A mostly helical protein surface that mixes greasy side chains with acidic, basic and neutral polar ones poses a chemical problem: a binder must cover the nonpolar parts while compensating any polar group it pulls away from water. The target here is an AMP-dependent synthetase/ligase domain-containing protein from Planctomycetota, possibly just one domain of it, and the binder is an antibody Fv. All structures and binding effects described come from computational prediction, with no laboratory measurement behind them.

Target sequence: MPSDLEQVRTIKSQTLAIIAELTANPKPTYYIDGQTVSWNDYLTNLQATVDWCERKLAGEEPFEIHSQGMT

Starting antibody: VH: QVQLQQSGPEVVKPGASVKMSCKASGYNFGSSAMHWVRQKPGQGLDWIGYIFIGLAYPDYDEKFKGKATLTSDTSTSTAYMELSSLRSEDTAVYYCARELDYKEGGGALAYWGQGTLVTVSS VL: DIVMTQSPDSLAVSLGERVTMNCKSSQSLLYKVYNKNALAWYQQKPGQSPKLLIYWASTRASGVPDRFSGSGSGTDFTLTISSVQAEDVAVYYCQQLLYSYTFGGGTKLEIK

Co-folded model of the target and the binder:
Amino acid sequence: MPSDLEQVRTIKSQTLAIIAELTANPKPTYYIDGQTVSWNDYLTNLQATVDWCERKLAGEEPFEIHSQGMT
Amino acid sequence: QVQLQQSGPEVVKPGASVKMSCKASGYNFGSSAMHWVRQKPGQGLDWIGYIFIGLAYPDYDEKFKGKATLTSDTSTSTAYMELSSLRSEDTAVYYCARELDYKEGGGALAYWGQGTLVTVSS
Amino acid sequence: DIVMTQSPDSLAVSLGERVTMNCKSSQSLLYKVYNKNALAWYQQKPGQSPKLLIYWASTRASGVPDRFSGSGSGTDFTLTISSVQAEDVAVYYCQQLLYSYTFGGGTKLEIK
């Protein structure tokens, strides 16, 4: 079974793919889980999901000083 | 305006379960996480967990895993918490709280419900 | 888990005095993606729900008076009230928001 963080990385990748499709082929509305949502609301929700994924992954990341040296 | 209305107080016996609700209004329910916080009488704030509504994805503090179950219903904009196997030390006020957008507000809990008092007495 | 330690446990001060209270985390709270510290401060008055005062360690929430300010970075954080008012009687909590979202134990502020 993939770890929780591996699952989060997968969710992030899949969500970014959906965002890419939304921006390339926009529609005024979408049908999601039995509800109609606007393009703007759908994109906002997807962006919130990516932000959530990045927050989860950042909490796991060790203190890698090499990464911080890039300021 | 953002509002979080919690269900009323509960008096239950040890061993019972309780499910409380937090009805949200005034914002995009699907774009944020809903947190739950316990406050025992005369004590501090104790983070239970959250549910990220957009994925229905819960995350719990370790000591509440198996005790608390977080769910949501987007059609009614309502978050739920079920507490199982209640004991007298579970007597507390339980708050729901909505986090700010992480980029702008760091996930800080800007909006709080009024709290649900759960009393567990033998 | 990240342990949050607040000090002092309680304070008694006169109206108009400057108050500082401290919050220390067991690990850095720097969220590297935004280069900001994931630390919030809350006020809880008797019989009320908590109220957000400060987020990102130093940003005042909407409607919070100018006398409240937050500072610090990494593991050491301070909430300052520049001139204490009677309505500031409360317990103040810090919370880390990096992961597991731990609260500190609180600092009780009293007048006199």

Residues are numbered sequentially along each chain. Antibody residues are marked heavy-chain or light-chain, and all others belong to the target. Each design is built on and compared with the running best, initially the starting antibody.

What does heavy-chain Tyr57Glu, in CDR-H2, do to binding?

Result: The design is predicted to bind much more weakly and is dropped. The tyrosine rests against the target's Trp52, whereas the mutant has no reliable docked position. A charged, flexible glutamate is probably a poor substitute for a ring beside tryptophan.

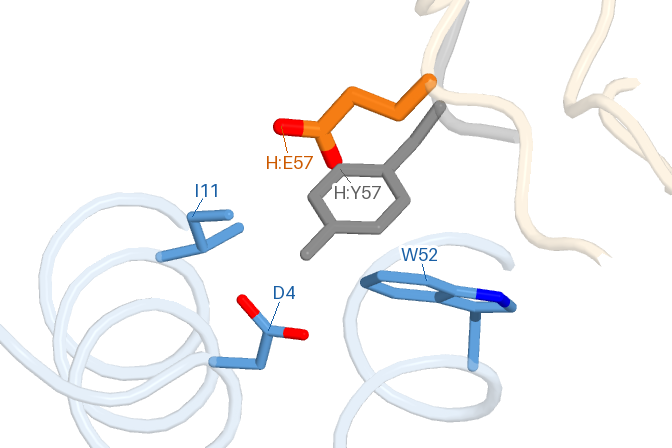
Heavy-chain Tyr57Glu, overlaid on the earlier pose near Asp4, Ile11 and Trp52, with the old side chain gray, the new one orange and target residues blue. Throughout, dashed lines are the polar contacts of just the one model drawn; the discussion ignores those that don't recur across predictions.

How does heavy-chain Phe52Ile, in CDR-H2, fare together with light-chain Ser28Trp, in CDR-L1?

Result: Predicted binding is greatly reduced, and neither mutation is kept. Heavy-chain Phe52 lies against Ala48, Thr49 and Trp52, and light-chain Ser28 against Phe63. The mutant cannot be placed with confidence, and either the lost ring or the added bulk could be responsible.

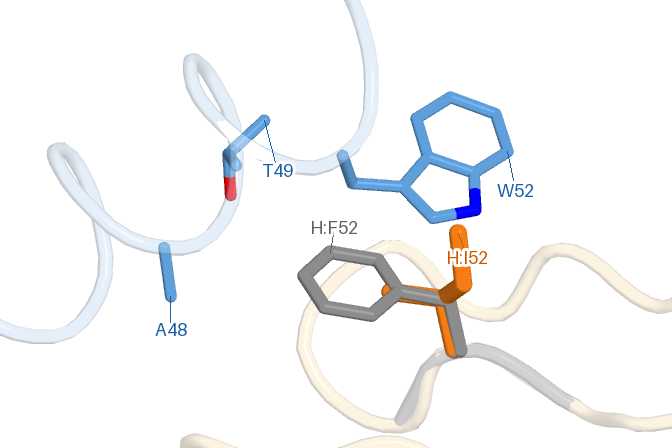
Heavy-chain Phe52Ile, overlaid on the earlier pose beside Ala48, Thr49 and Trp52.

What happens with heavy-chain Phe52Met alone?

Result: This design is predicted to bind far more weakly. Its pose is uncertain, leaving no dependable replacement for the ring's contacts with Ala48, Thr49 and Trp52. Methionine is similar in size and also nonpolar, so the site may need a flat, rigid face.

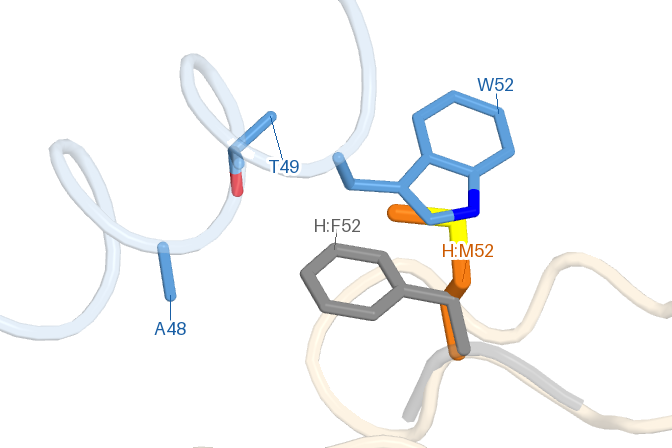
Heavy-chain Phe52Met, overlaid on the earlier pose beside Ala48, Thr49 and Trp52.

And with heavy-chain Phe52Leu?

Result: Predicted binding again falls steeply, with no trustworthy complex. Leucine is hydrophobic, but its branched tip presumably cannot cover the same patch as phenylalanine. The starting antibody remains the running best.

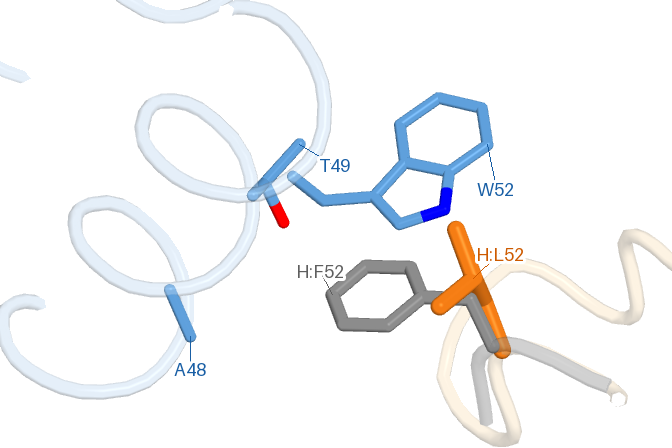
Heavy-chain Phe52Leu, overlaid on the earlier pose next to Ala48, Thr49 and Trp52.

What follows when heavy-chain Phe52Leu is paired with heavy-chain Tyr57Phe?

Result: The pair is predicted to bind much more weakly and is discarded. Both original rings touch Trp52, and the mutant's placement is unresolved. Since the leucine alone produces a large predicted loss, this says little about whether the tyrosine's hydroxyl matters.

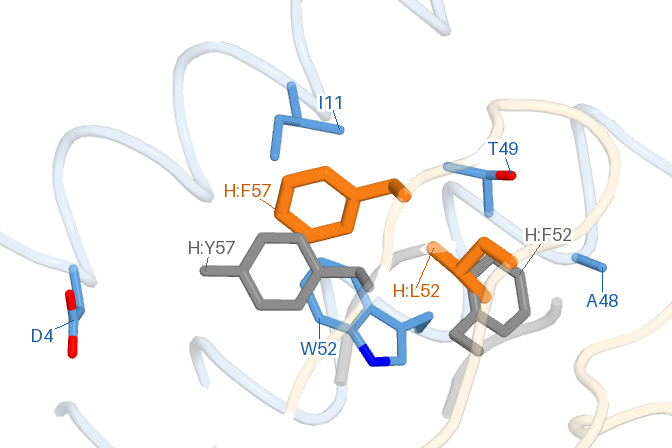
Heavy-chain Phe52Leu and Tyr57Phe, with the target's Asp4, Ile11, Ala48, Thr49 and Trp52.

How do heavy-chain Tyr102Phe and Ala108Gly, both in CDR-H3, affect binding?

Result: Predicted binding is reduced, so the running best stands. The tyrosine leans on Arg55, while the alanine has no lasting target contact. The mutant yields no convincing pose. Removing a hydroxyl near arginine or loosening the loop with glycine might each carry a cost.

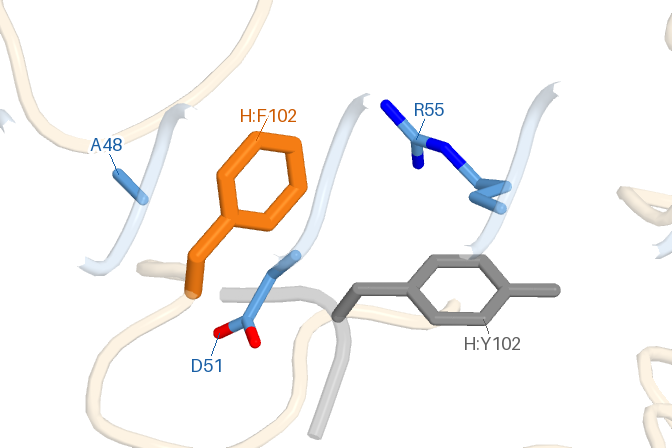
Heavy-chain Tyr102Phe, overlaid on the earlier pose near Ala48, Asp51 and Arg55.

What is the effect of heavy-chain Met34Leu, in CDR-H1, combined with heavy-chain Phe52Leu?

Result: The design is predicted to bind far more weakly and is set aside. The methionine makes no consistent contact with the target, and the mutant docks unreliably. Losing the phenylalanine's packing on Ala48, Thr49 and Trp52 is probably explanation enough.

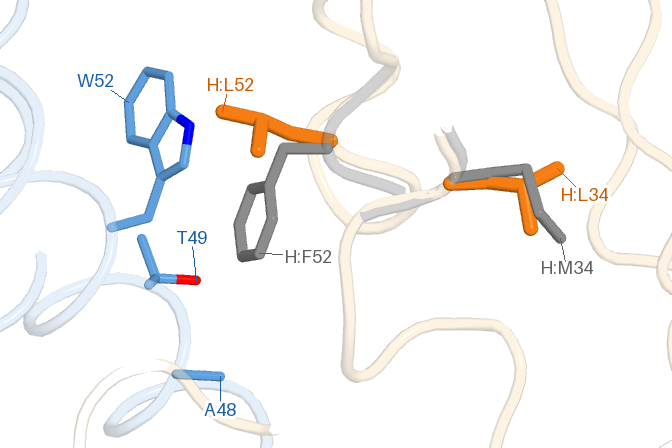
Heavy-chain Phe52Leu and Met34Leu, overlaid on the earlier pose with Ala48, Thr49 and Trp52.

How does heavy-chain Asp101Met, in CDR-H3, fare together with light-chain Val33Gln, in CDR-L1?

Result: This design is predicted to bind more tightly and becomes the running best, carrying both mutations forward. The old aspartate sits close to the target's Asp51, negative beside negative. Methionine instead packs against Ala48 and Asp51, and the backbones of heavy-chain Tyr102 and Lys103 gain hydrogen bonds to Asp51. Light-chain position 33 only grazes Glu54 before and after, while light-chain Tyr31 loses contact with Arg55. Relief of charge repulsion is the likeliest explanation, although neither mutation is tried alone.

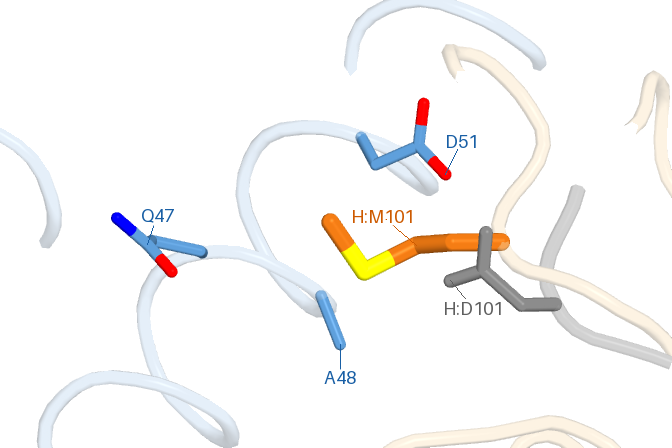
Heavy-chain Asp101Met beside the target's Gln47, Ala48 and Asp51.

What do heavy-chain Tyr50Ala, in CDR-H2, and heavy-chain Met101His do together?

Result: Predicted binding is sharply reduced, and both are dropped. The tyrosine both hydrogen-bonds to Trp52 and packs against it, roles that alanine's methyl group can hardly fill. Histidine may also fit less well than methionine against Ala48 and Asp51. With no dependable pose, their shares of the loss are unknown.

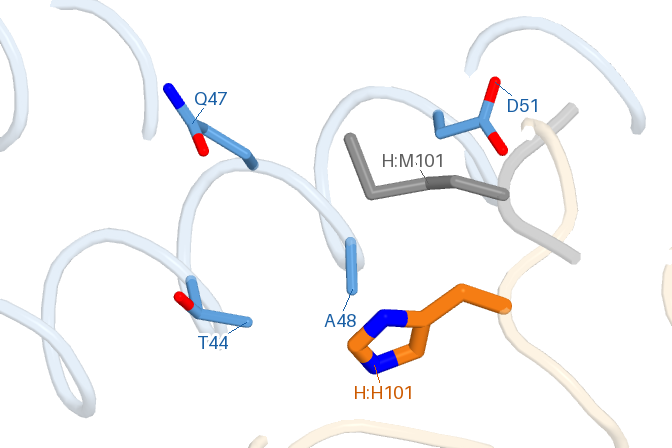
Heavy-chain Met101His with the target's Thr44, Gln47, Ala48 and Asp51.

What comes of heavy-chain Gly30Pro, in CDR-H1, with light-chain Tyr99Arg, in CDR-L3?

Result: Predicted binding is improved, and both mutations join the running best. The glycine only brushes Asn45, whereas proline packs against it and may also stiffen the loop. The tyrosine has no stable target contact by this stage, and its arginine replacement just reaches Gly59. These modest changes do not reveal which mutation matters more.

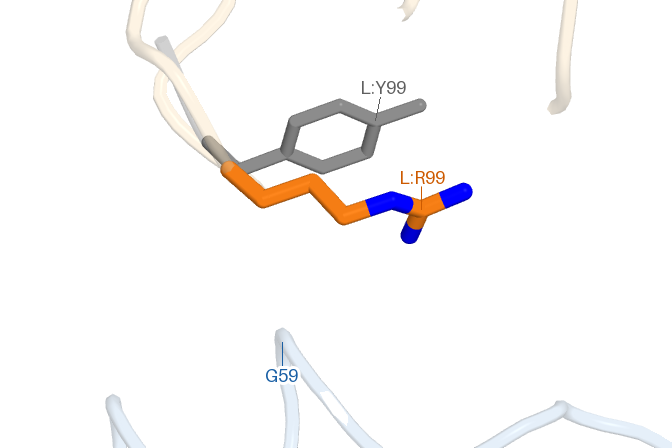
Light-chain Tyr99Arg near the target's Gly59.

How does the antibody respond to light-chain Leu98Val and Arg99Tyr, both in CDR-L3?

Result: It is predicted to bind much more weakly, so the running best is retained. Neither leucine nor valine engages the target steadily. Restoring tyrosine removes the faint contact with Gly59, while heavy-chain Tyr102 gains packing on Asp51. The contacts do not explain so large a loss, which could come from either mutation.

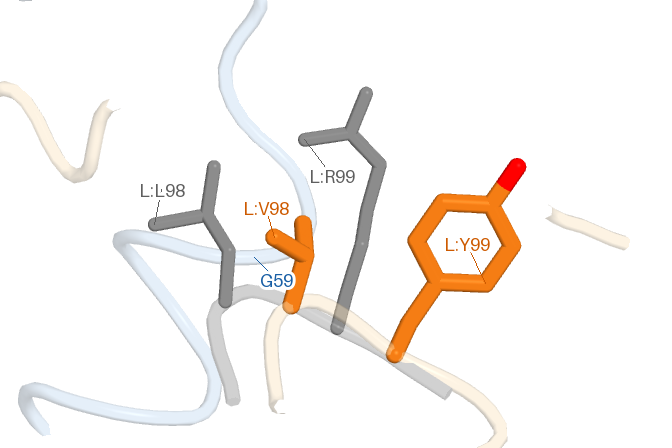
Light-chain Arg99Tyr and Leu98Val, with the target's Gly59.

What does heavy-chain Tyr57His do?

Result: Predicted binding is essentially unchanged, and the tyrosine stays. Histidine packs against Trp52 as tyrosine does. Set beside the glutamate design, this suggests that a flat aromatic ring matters here more than its exact identity.

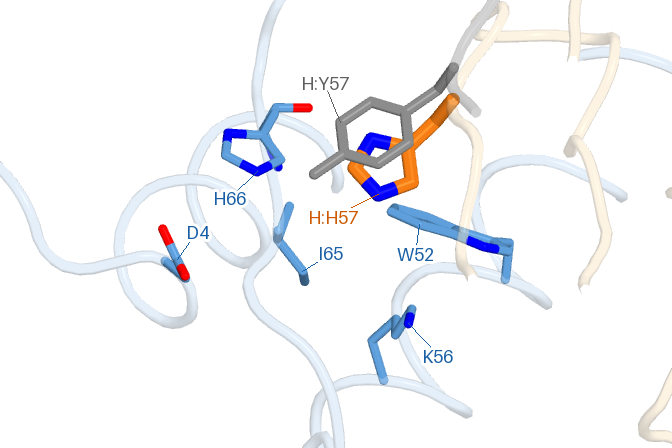
Heavy-chain Tyr57His with the target's Asp4, Trp52, Lys56, Ile65 and His66.

What happens with heavy-chain Gly54Arg, in CDR-H2?

Result: The design is predicted to bind more tightly and takes over as the running best. Glycine makes no steady contact, but arginine packs along Asn45 and hydrogen-bonds to Thr49. As the only mutation, it earns the credit, probably because its long side chain brings hydrogen-bond donors within reach of polar surface.

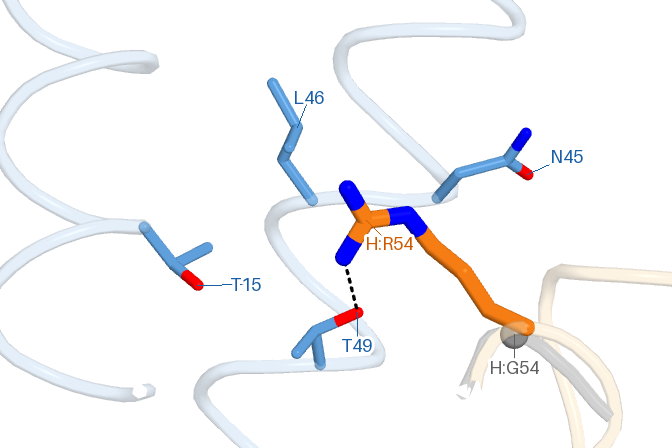
Heavy-chain Gly54Arg with the target's Thr15, Asn45, Leu46 and Thr49.

How does heavy-chain Ser31Leu, in CDR-H1, fare alongside heavy-chain Glu99Asp, in CDR-H3?

Result: Predicted binding is greatly reduced, and neither is kept. The serine skims Thr44, Asn45 and Ala48, and the glutamate forms a salt bridge with Arg55. No credible pose emerges for the mutant. Leucine may crowd the helix, or aspartate, one carbon shorter, may fall short of the arginine.

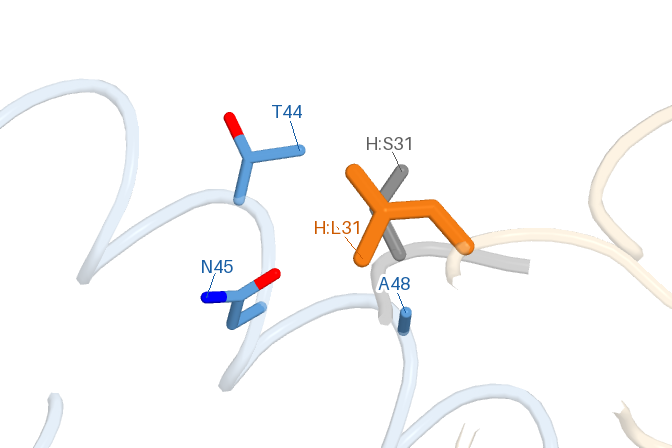
Heavy-chain Ser31Leu beside the target's Thr44, Asn45 and Ala48.

What is the effect of heavy-chain Gly107Met, in CDR-H3?

Result: The design is predicted to bind about as well and is not adopted. Unlike glycine, methionine packs on Arg55. Light-chain Tyr31 also regains Arg55, and heavy-chain Tyr102 packs against Asp51. However, that tyrosine's backbone hydrogen bond to Asp51 disappears, as does heavy-chain Met101's packing there. The gains and losses appear to cancel.

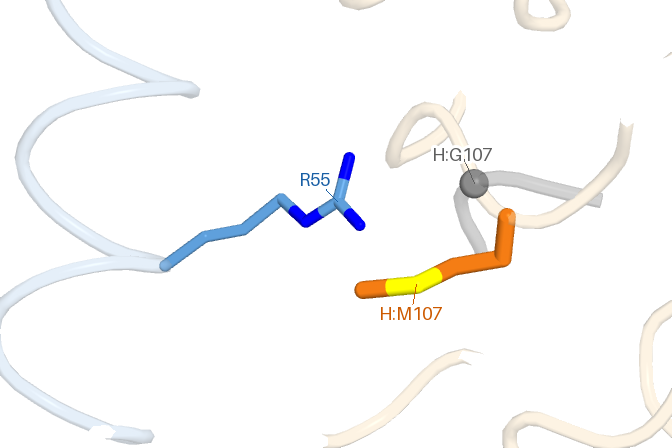
Heavy-chain Gly107Met next to the target's Arg55.

What if heavy-chain Gly107Met is combined with light-chain Tyr101Arg, in CDR-L3?

Result: Predicted binding is about the same, and the running best holds. Methionine and light-chain Tyr31 again meet Arg55, and the same contacts with Asp51 are lost. Heavy-chain Tyr102 shifts its packing from Arg55 to Gln47 and Asp51. The new arginine replaces a glancing contact with Arg55 by a nearby positive charge, yet no net penalty shows, perhaps because water screens the repulsion.

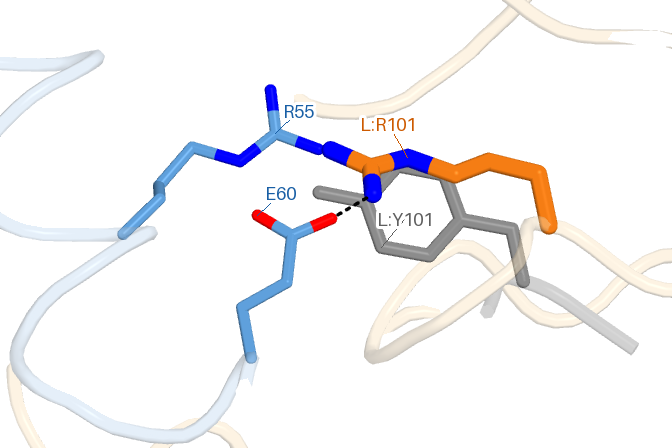
Light-chain Tyr101Arg with the target's Arg55 and Glu60.

How do heavy-chain Tyr57His and Gly107Met behave together?

Result: Predicted binding is largely unchanged, so neither is carried forward. Histidine keeps the Trp52 contact but misses Lys56, which the tyrosine now also touches. Methionine and light-chain Tyr31 gain Arg55, while heavy-chain Tyr102 loses both its packing there and its backbone bond to Asp51. Heavy-chain Met101 also leaves Asp51. Again, contacts seem to be traded without net benefit.

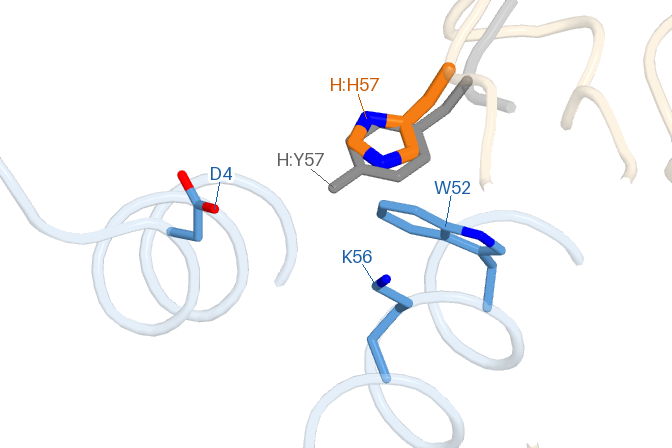
Heavy-chain Tyr57His with the target's Asp4, Trp52 and Lys56.

What do heavy-chain Phe52Leu and Leu55Arg, both in CDR-H2, do together?

Result: The design is predicted to bind far more weakly and is discarded, its position on the target uncertain. The original phenylalanine covers Ala48, Thr49 and Trp52, and the original leucine covers Ile11, Thr49 and Trp52. A charge may be unwelcome on this largely nonpolar patch, but losing the ring could account for the outcome alone.

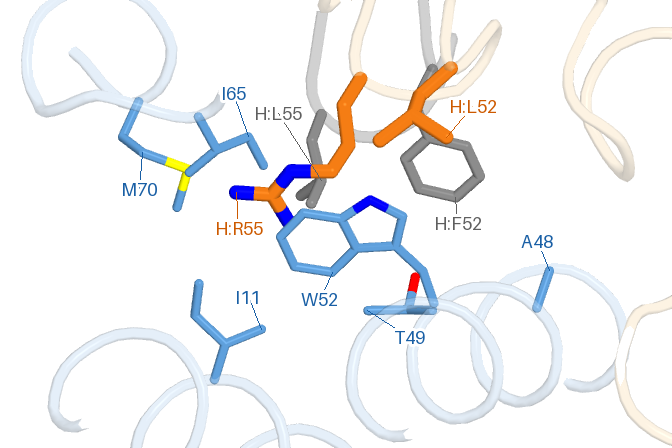
Heavy-chain Leu55Arg and Phe52Leu with the target's Ile11, Ala48, Thr49, Trp52, Ile65 and Met70.

The best design overall carries heavy-chain Gly30Pro, Gly54Arg and Asp101Met with light-chain Val33Gln and Tyr99Arg. It is predicted to bind much more tightly than the starting antibody, through a confidently modelled interface.

Final antibody: VH: QVQLQQSGPEVVKPGASVKMSCKASGYNFPSSAMHWVRQKPGQGLDWIGYIFIRLAYPDYDEKFKGKATLTSDTSTSTAYMELSSLRSEDTAVYYCARELMYKEGGGALAYWGQGTLVTVSS VL: DIVMTQSPDSLAVSLGERVTMNCKSSQSLLYKQYNKNALAWYQQKPGQSPKLLIYWASTRASGVPDRFSGSGSGTDFTLTISSVQAEDVAVYYCQQLLRSYTFGGGTKLEIK

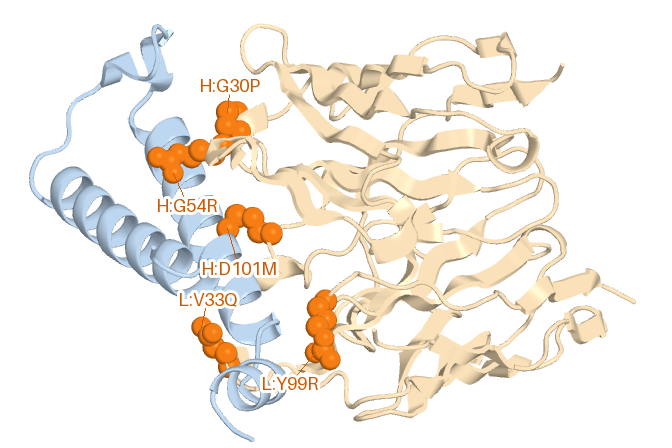
The whole final complex, with the target pale blue, the antibody pale orange and side chains that differ from the start as orange spheres.

For this target, the predictions favor a cluster of rings and nonpolar side chains around Trp52, supplied by heavy-chain Tyr50, Phe52, Leu55 and Tyr57. The clearest preference is for phenylalanine at heavy-chain 52, since every design with an aliphatic replacement suffers a large predicted loss. Heavy-chain 57 accepts tyrosine or histidine, but glutamate is best avoided. The cases for heavy-chain Tyr50 and Leu55 rest on their contacts and on paired mutations.

Around that cluster, the predictions favor polar partners that reach the helix: heavy-chain Arg54 to Thr49, heavy-chain Asn28 to Asp41 and Asn45, and light-chain Gln33 to Glu54, a hydrogen bond seen in the final model. Heavy-chain Glu99 and Asp59 form salt bridges with Arg55 and Lys56, respectively. Near Asp51, the favored arrangement is an uncharged methionine at heavy-chain 101, with hydrogen bonds from the neighboring backbone, so an acid there appears unwise. Heavy-chain Pro30 and light-chain Arg99 are favored as a pair, while extra packing on Arg55 brings no predicted gain when it comes at the expense of contacts with Asp51.